Scientist: The target is a DUF4304 domain-containing protein from Bacteroidales, and the binder is a 64-residue minibinder.
Target sequence: MRNGNIISIAAQLGWTVSAQYKEGKLFFDFHRNTLSGVPFTFTAEMKDGKVSNLVKEIESFVEAIEPETCASEWMVQSGAVAPSRFRQAVSDMDAIRTDAWLLACQLAEADGQSVLAGLPWNQWN
Starting binder sequence: DVFERIVERARDEEDWEALAQFARGYGKIVERDADPEERAELQRRLENIEREAEERLEEEERRR

Here is the predicted structure of the unmutated complex.
Amino acid sequence: MRNGNIISIAAQLGWTVSAQYKEGKLFFDFHRNTLSGVPFTFTAEMKDGKVSNLVKEIESFVEAIEPETCASEWMVQSGAVAPSRFRQAVSDMDAIRTDAWLLACQLAEADGQSVLAGLPWNQWN
Amino acid sequence: DVFERIVERARDEEDWEALAQFARGYGKIVERDADPEERAELQRRLENIEREAEERLEEEERRR
Repeated sequence: MRNGNIISIAAQLGWTVSAQYKEGKLFFDFHRNTLSGVPFTFTAEMKDGKVSNLVKEIESFVEAIEPETCASEWMVQSGAVAPSRFRQAVSDMDAIRTDAWLLACQLAEADGQSVLAGLPWNQWN
Repeated sequence: DVFERIVERARDEEDWEALAQFARGYGKIVERDADPEERAELQRRLENIEREAEERLEEEERRR
């Protein structure tokens, strides 16, 4: 599979994807709005051009998300005090964690199918 | 400062779910980041706040 397939799989799960090279390294930016409409983006490197490494990077991002802690940090940093806004932030981050986990799962599944079929996964263009 | 205002506001609005969630979330920040001198006291306060919130949620459930 090619990078276009990564973009297509992510789009089916609600992520807008852009890829960029920086100093010879390949990074993917995954963007979506949260359930409450707030823009959210995370970046993951596809080390050595291997989708399996991209999957590992996304899984590490997912493992770092603790929704109540993320929302608490946001409240303290922003000075927001409204409980309803806090609960919304918790819900938003919980959904982001779930959606990023599903993305990693779908990319891993597609990568496994591509490897078994002998198809290149990370071919540019 | 912001911590006290968040807690006060959640109590005023009787938003016990938010109070419990904040106590848990901020508790992890304290566990990671607080100075050792302050950590135990802050953790005790946050545990008490969480217990308060959970008790109030249970009361609301019983009233239904």
Everything we discuss, structures and outcomes alike, is predicted by a structure prediction model and has not been checked by experiment. Take R24E first, on the binder's helix 2. If you tried it, what outcome for binding would you anticipate?

Colleague: An improvement, by the prediction, and a plain one. Arg24 packs on the target's Glu68 and forms a salt bridge with it; Glu24 has no steady contact with the target. Elsewhere, the binder's Val2 now packs on Val76, and Arg9 shifts from Pro83 to Ala82. The backbone hydrogen bond to Ser72 comes from Phe22 instead of Tyr26. Losing a salt bridge doesn't explain a gain, and these small shifts don't clearly account for it either. R24E becomes the running best.

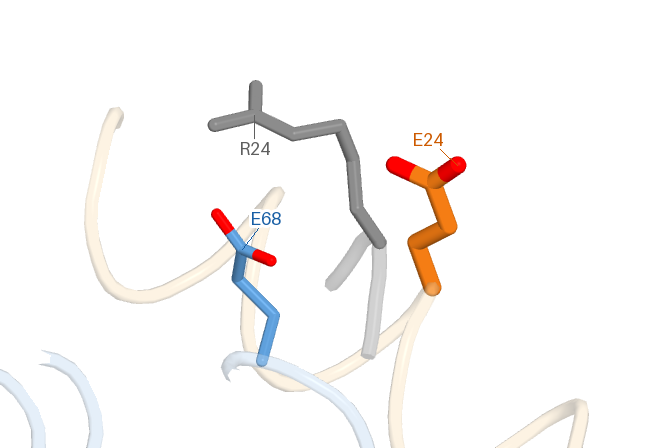
Close-up of R24E beside the target's Glu68, with the old side chain in gray, the new one in orange and the target's residues in blue. Throughout, dashed lines are the polar contacts of just the one model drawn; some don't hold up in repeat predictions, and the text doesn't count them.

Scientist: Next is V2R, in the loop before helix 1. Assuming this mutant were built on R24E, would it beat the running best at binding the target?

Colleague: Most likely, yes; the predicted gain is plain. Val2 packs on the target's Val76 and Gly79. Arg2 still packs on Val76, and its side chain also hydrogen-bonds to the backbone of Val76 and Gln77. Tyr26 loses its packing on Ser72, a small cost. My inference is that a long, polar side chain suits this spot because it can satisfy exposed backbone groups, which valine's hydrocarbon side chain cannot. The running best now carries R24E/V2R.

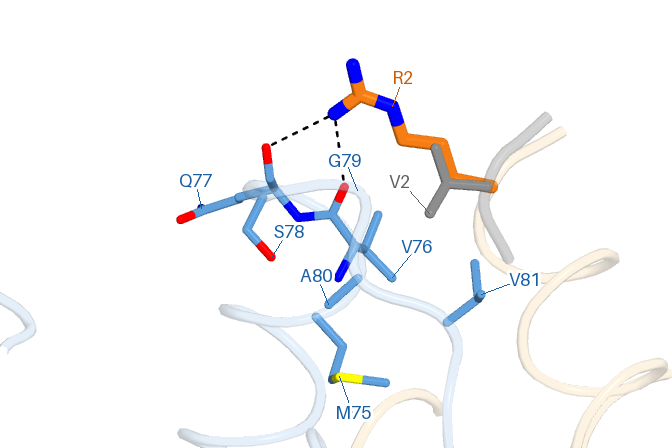
Close-up of V2R with target residues Met75 to Val81.

Scientist: Now a double mutant, R2K/Y26N. Position 26 is on helix 2. Does the pair compromise recognition of the target?

Colleague: Yes, recognition is badly compromised in the prediction. Before the change, Arg2 holds the backbone of Val76 and Gln77, and Tyr26 packs on Val76. With both mutations, the model can't place the binder with any confidence, so there are no new contacts to read. Lysine keeps the positive charge but has fewer hydrogen-bonding groups than arginine, and asparagine gives up an aromatic ring for a small polar group. Either could hurt, and this mutant can't say which does. The running best stays R24E/V2R.

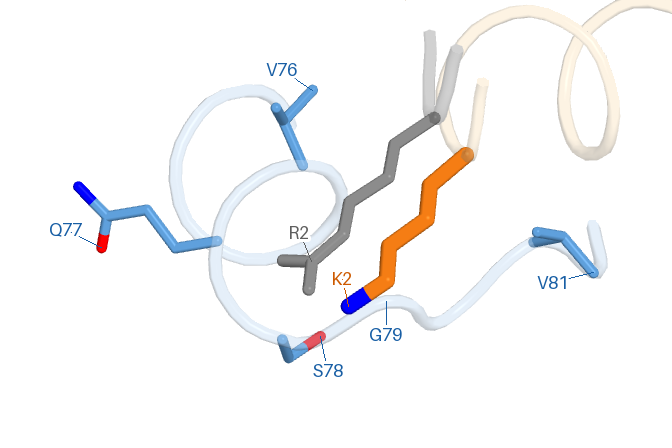
Close-up of R2K, laid onto the earlier design's pose, with the target's Val76, Gln77, Ser78, Gly79 and Val81.

Scientist: What about R9S on helix 1? What outcome for binding would you anticipate?

Colleague: A decline, and a large one as predicted. Arg9 packs on the target's Val81 and Ala82. Ser9 keeps Val81, even adding a side-chain hydrogen bond to its backbone, but loses Ala82. Ile29 gains packing on Ser72. Serine is much shorter than arginine, so it probably covers less of this surface. Still, the contacts change only modestly, and they don't explain so steep a fall. Arg9 stays.

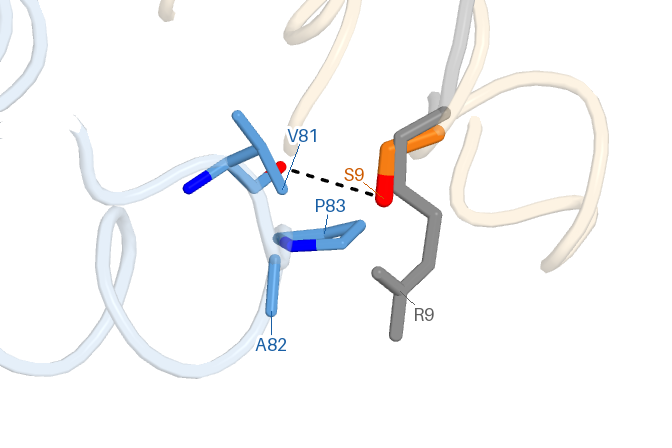
Close-up of R9S with the target's Val81, Ala82 and Pro83.

Scientist: Then R2F/R5K, which puts an aromatic ring in the loop and swaps one positive residue for another on helix 1. Would this mutant beat the running best?

Colleague: Probably not; it is expected to fall far short. Arg2 makes its backbone hydrogen bonds and packs on Val76, while Arg5 packs on Val81. The double mutant gets no trustworthy placement on the target. Phenylalanine could still offer a greasy surface to Val76, but its side chain can't hydrogen-bond to the backbone there, which is a plausible part of the loss. R5K is the milder change on paper, though the pair doesn't let us clear it. Neither mutation is kept.

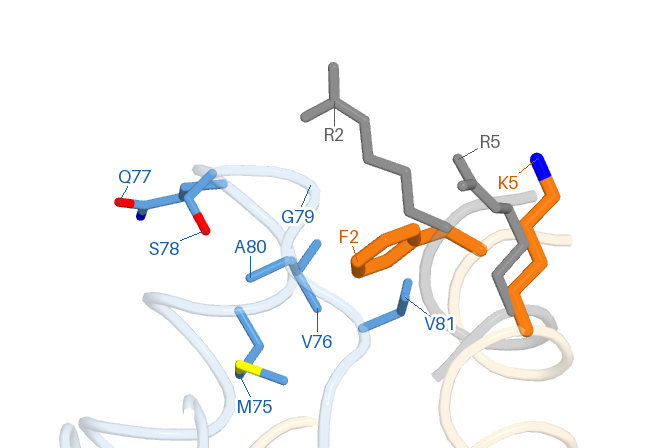
Close-up of R2F/R5K with target residues Met75 to Val81.

Scientist: Try R2Y/I6L. Tyrosine has a hydroxyl, and leucine is about as greasy as isoleucine. Does this one compromise recognition?

Colleague: Yes, and severely, according to the prediction. Ile6, on helix 1, packs on the target's Met75, Val76 and Val81, next to the area Arg2 holds. With both changed, the modelled complex is no longer well defined. Leucine matches isoleucine in size but not in shape, and tyrosine lacks arginine's charge and several of its hydrogen-bonding groups. I'd suspect the tyrosine more, but that is a guess, since the two came together. The running best is unchanged.

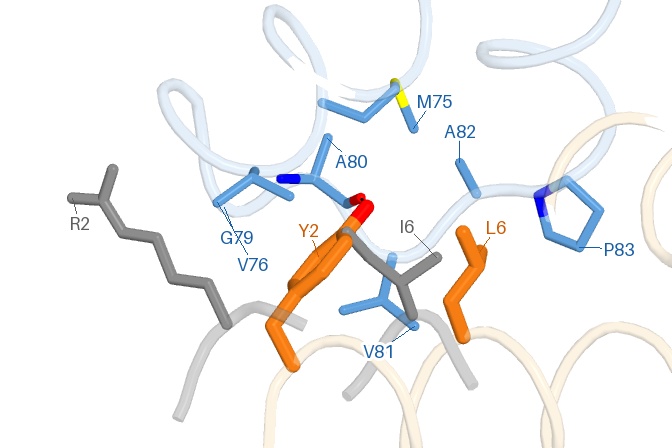
Close-up of R2Y/I6L with the target's Met75, Val76 and Gly79 to Pro83.

Scientist: Over to helix 2, with G25K/R32K. What outcome would you anticipate?

Colleague: A decline, again a large one in the prediction. Gly25 sits close to the target's Glu68, Thr69 and Ser72 with only slight contact, and Arg32 forms a salt bridge with Glu73. The mutant has no reliable pose. R32K keeps the positive charge, whereas G25K puts a long side chain where there was none, so crowding at 25 is the likelier problem. That remains an inference, because neither mutation is seen alone here. Gly25 and Arg32 both stay.

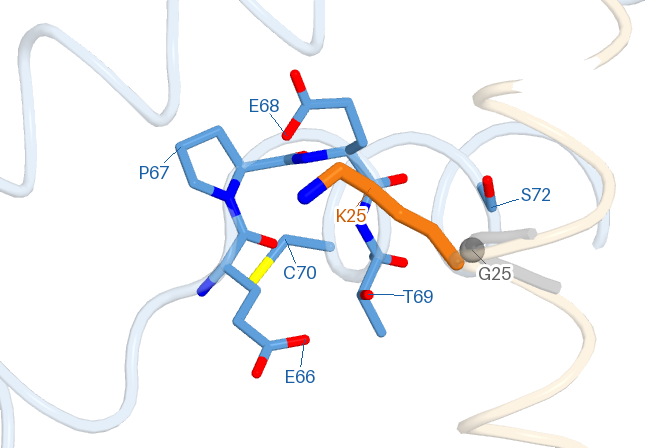
Close-up of G25K, laid onto the earlier design's pose, with the target's Glu66 to Cys70 and Ser72.

Scientist: Next, Q21R/I29S, also on helix 2. One adds a charge, the other trades a greasy side chain for a small polar one. Would it beat the running best?

Colleague: Most likely, yes, with a plain predicted gain. Gln21 packs on the target's Glu68 and Phe86; Arg21 keeps both and adds a salt bridge with Glu68, though it also sits near the target's Arg87, a like charge. Ile29 packs on Thr69 and Glu73; Ser29 gives up Thr69 but hydrogen-bonds to Glu73. Elsewhere, Glu17 gains a salt bridge with Arg87 and Ala18 packs on Pro83, while Glu24 now lies near Glu68, another like charge. Better matching to the target's acidic residues is a fair inference, but the credit can't be divided between the two. The running best becomes R24E/V2R/Q21R/I29S.

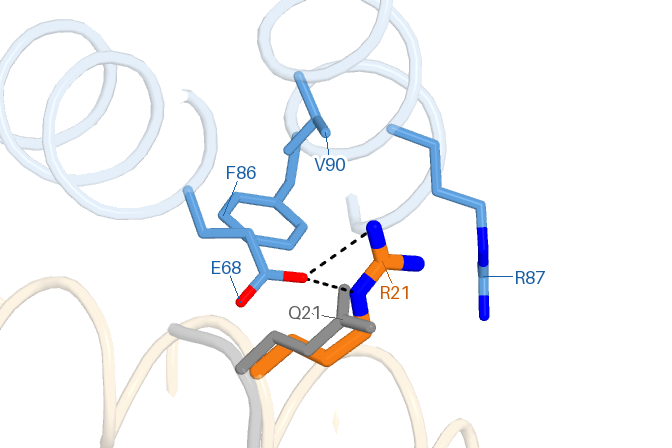
Close-up of Q21R with the target's Glu68, Phe86, Arg87 and Val90.

Scientist: Back to position 9, this time R9E. It reverses the charge. Does that compromise recognition?

Colleague: No, recognition is predicted to be essentially unaffected. Arg9 packs on the target's Val81 and Ala82; Glu9 keeps Val81 and loses Ala82. Taken with the steep fall for R9S, this suggests that the longer side chain matters more here than the sign of its charge. With nothing gained, Arg9 is retained.

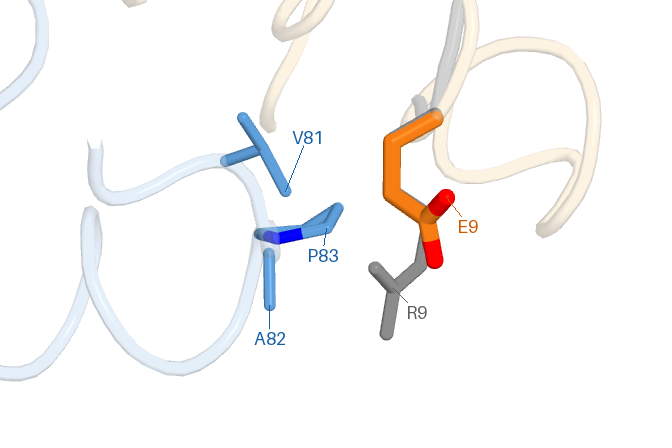
Close-up of R9E with the target's Val81, Ala82 and Pro83.

Scientist: Now A18V/F22E, both on helix 2. What outcome for binding would you anticipate?

Colleague: A decline, and the prediction makes it a large one. Ala18 packs on the target's Pro83. Phe22 packs on Ser72, Val76 and Phe86, and its backbone hydrogen-bonds to Ser72. The mutant can't be placed with confidence. Putting a charged side chain where an aromatic ring meets Val76 and Phe86 is the more obvious liability, but the extra bulk of valine at 18 could contribute too. The running best keeps Ala18 and Phe22.

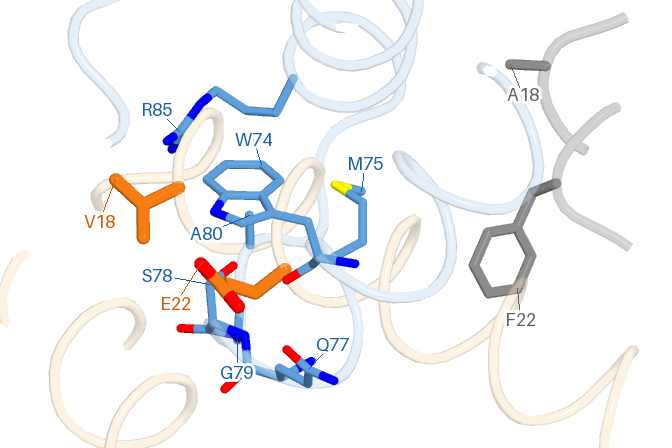
Close-up of A18V/F22E, laid onto the earlier design's pose, with the target's Trp74, Met75, Gln77 to Ala80 and Arg85.

Scientist: A gentler change at 22, then: R5E/F22Y. Assuming it were built, would it beat the running best?

Colleague: Probably not; it is predicted to fall short, though this time it still has a readable pose. Arg5 packs on the target's Val81, and Glu5 only grazes it. Tyr22 keeps the backbone hydrogen bond to Ser72 and the packing on Ser72 and Phe86, but loses Val76. Ile6 loses Val76 as well. Some changes go the other way: Arg2 reaches Gly79, Tyr26 gains a backbone hydrogen bond to Ser72, and Glu24 moves away from Glu68. The thinner greasy contact around Val76 and Val81 probably outweighs those, but the pair doesn't show which mutation is at fault. The running best stands.

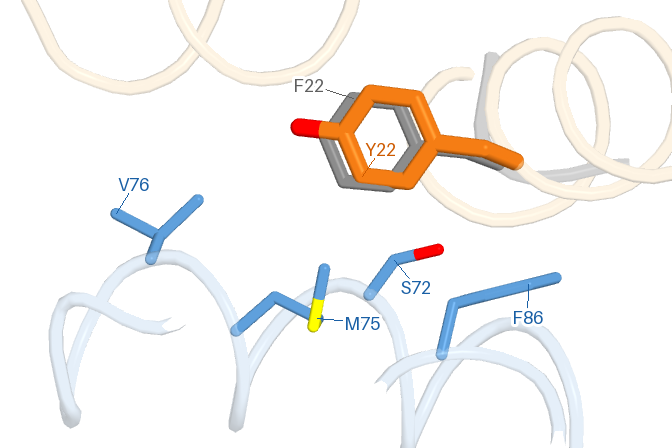
Close-up of F22Y with the target's Ser72, Met75, Val76 and Phe86.

Scientist: F22Y again, now paired with E17Q on helix 2. Does E17Q/F22Y compromise recognition?

Colleague: Yes, heavily, in the prediction. Glu17 forms a salt bridge with the target's Arg87, and glutamine, being neutral, can't. Phe22 makes the contacts we've just covered. Here the model offers no dependable pose. Losing the charge pairing with Arg87 is a reasonable suspect, but F22Y is present as well, so E17Q can't take all the blame. Glu17 and Phe22 stay.

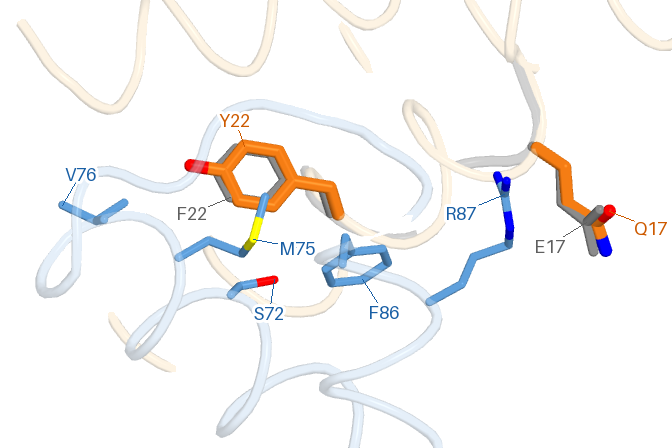
Close-up of E17Q/F22Y with the target's Ser72, Met75, Val76, Phe86 and Arg87.

Scientist: Consider D15S/A18K. Asp15 is in the loop between the helices. What outcome would you anticipate?

Colleague: A decline, predicted to be large. Asp15 packs on the target's Pro83 and forms a salt bridge with Arg87, and Ala18 packs on Pro83. With both replaced, confidence in the complex is lost. The mutant removes a negative charge that pairs with Arg87 and adds a positive one in the same neighbourhood, so the charges probably work against it. The two effects aren't separated. Both original residues are kept.

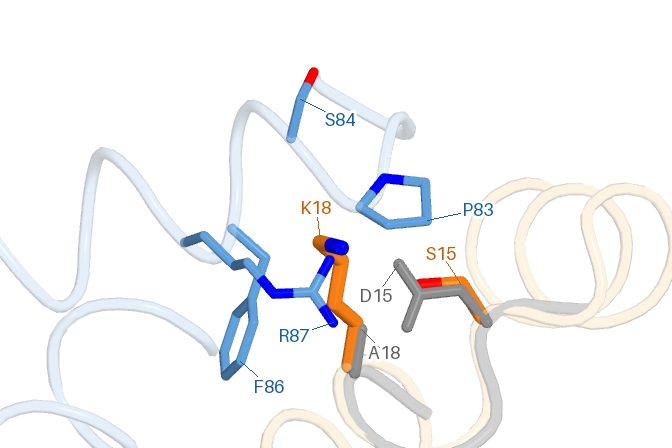
Close-up of D15S/A18K, laid onto the earlier design's pose, with the target's Pro83, Ser84, Phe86 and Arg87.

Scientist: Position 25 again, with a much smaller step: G25A alone. Would it beat the running best?

Colleague: Probably not; the prediction has them about even. Gly25 offers a backbone hydrogen bond to the target's Thr69. Ala25 loses that and packs on Glu68 instead. Arg21 no longer packs on Glu68, Phe22 loses its backbone hydrogen bond to Ser72, and Glu24 is no longer close to Glu68. The gains and losses seem to offset one another, so a single methyl group looks tolerable here. Gly25 remains in the running best.

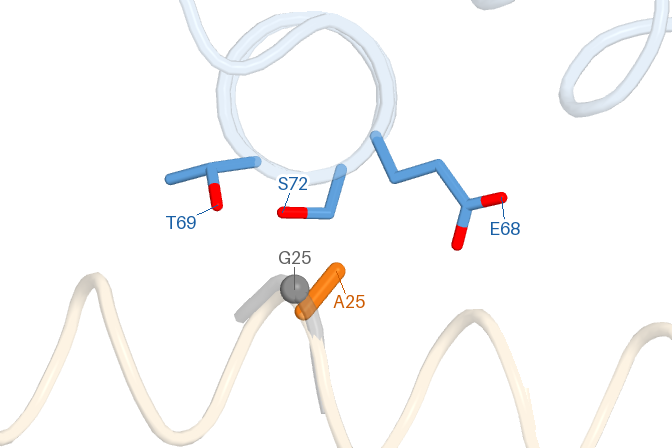
Close-up of G25A with the target's Glu68, Thr69 and Ser72.

Scientist: And Y26F, which just removes a hydroxyl. Does it compromise recognition of the target?

Colleague: No, recognition is predicted to hold steady. Tyr26 packs on the target's Ser72 and Val76, and Phe26 does the same. The ring apparently does the work, and the hydroxyl adds little. Since it's no better, Tyr26 stays.

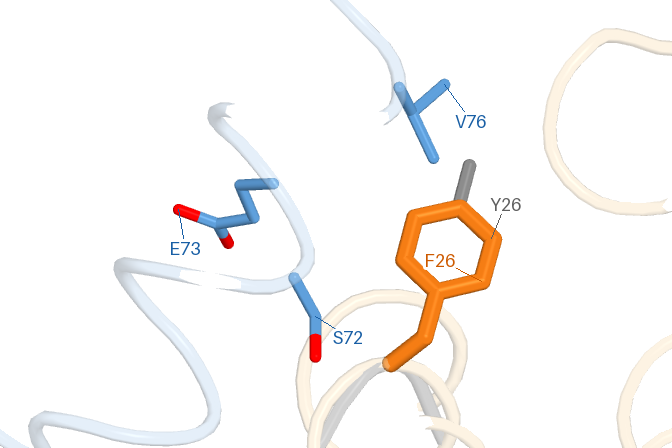
Close-up of Y26F with the target's Ser72, Glu73 and Val76.

Scientist: What about A18H/F22M, with a bulkier ring at 18 and a flexible greasy side chain at 22? What outcome would you anticipate?

Colleague: A decline, a large one by the prediction. Ala18 packs on the target's Pro83, and Phe22 on Ser72, Val76 and Phe86. The mutant leaves the model without a confident pose. Methionine is greasy but not aromatic, and histidine is much larger than alanine; either may matter, and they can't be told apart. The running best is unchanged.

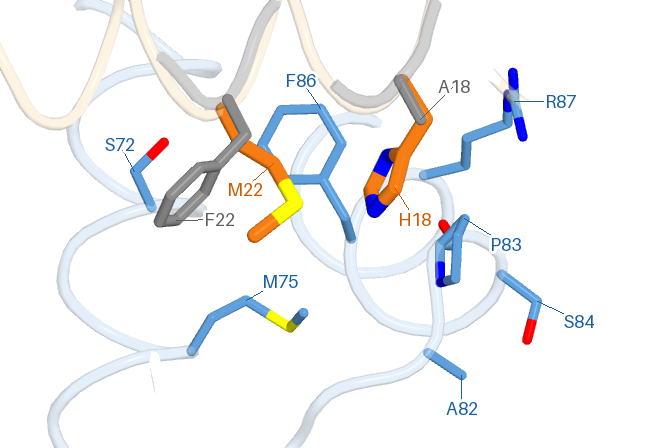
Close-up of A18H/F22M, laid onto the earlier design's pose, with the target's Ser72, Met75, Ala82, Pro83, Ser84, Phe86 and Arg87.

Scientist: So which design comes out on top overall?

Colleague: R24E/V2R/Q21R/I29S, which is predicted to be far better than the starting design.
Best binder sequence: DRFERIVERARDEEDWEALARFAEGYGKSVERDADPEERAELQRRLENIEREAEERLEEEERRR

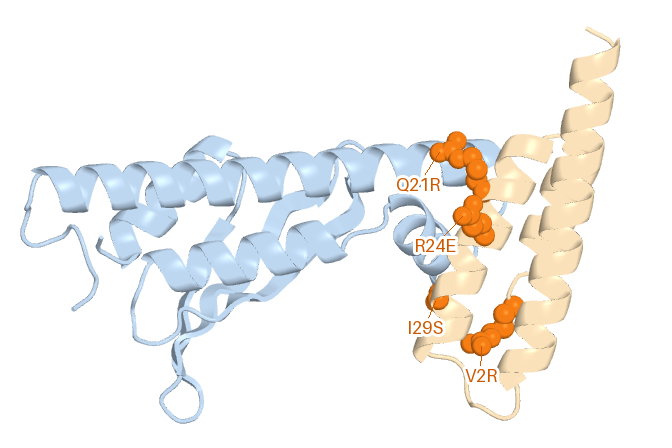
The whole final complex, with the target in pale blue, the binder in pale orange and the side chains that differ from the start as orange spheres.

Scientist: What does this target want from a binder, then?

Colleague: The predictions favor a greasy core flanked by matched charges. In the core, Phe22 meets the target's Ser72, Val76 and Phe86, Ile6 covers Met75, Val76 and Val81, and Tyr26 adds a ring against Val76. Position 26 accepts phenylalanine equally well. At 22, glutamate, tyrosine and methionine all appear only in losing pairs, so keeping phenylalanine is the safer choice, not a proven need. The same caution applies to Ile6.

At position 2, arginine is favored over valine on direct evidence. Lysine, phenylalanine and tyrosine there all sit in pairs that fall far behind. Position 9 wants a longer side chain: glutamate matches arginine, but serine does much worse. Arg5 is best left alone, though neither of its replacements was tested by itself.

For charge, place acids such as Asp15 and Glu17 near the target's Arg87, and basic or hydrogen-bonding groups near its acidic residues: Arg21 by Glu68, Lys28 by Glu66, and Ser29 and Arg32 by Glu73. Position 24 is the exception, since glutamate beats arginine there despite lying near Glu68, and the contacts don't say why.

Where the helix runs close to the target, stay small. Gly25 tolerates alanine, while lysine there appears only in a failing pair. Ala18, against Pro83, is in the same position: valine, lysine and histidine all come in pairs that do far worse. So avoid bulk at 18 and 25, a charge in place of Phe22, and a short side chain at 9.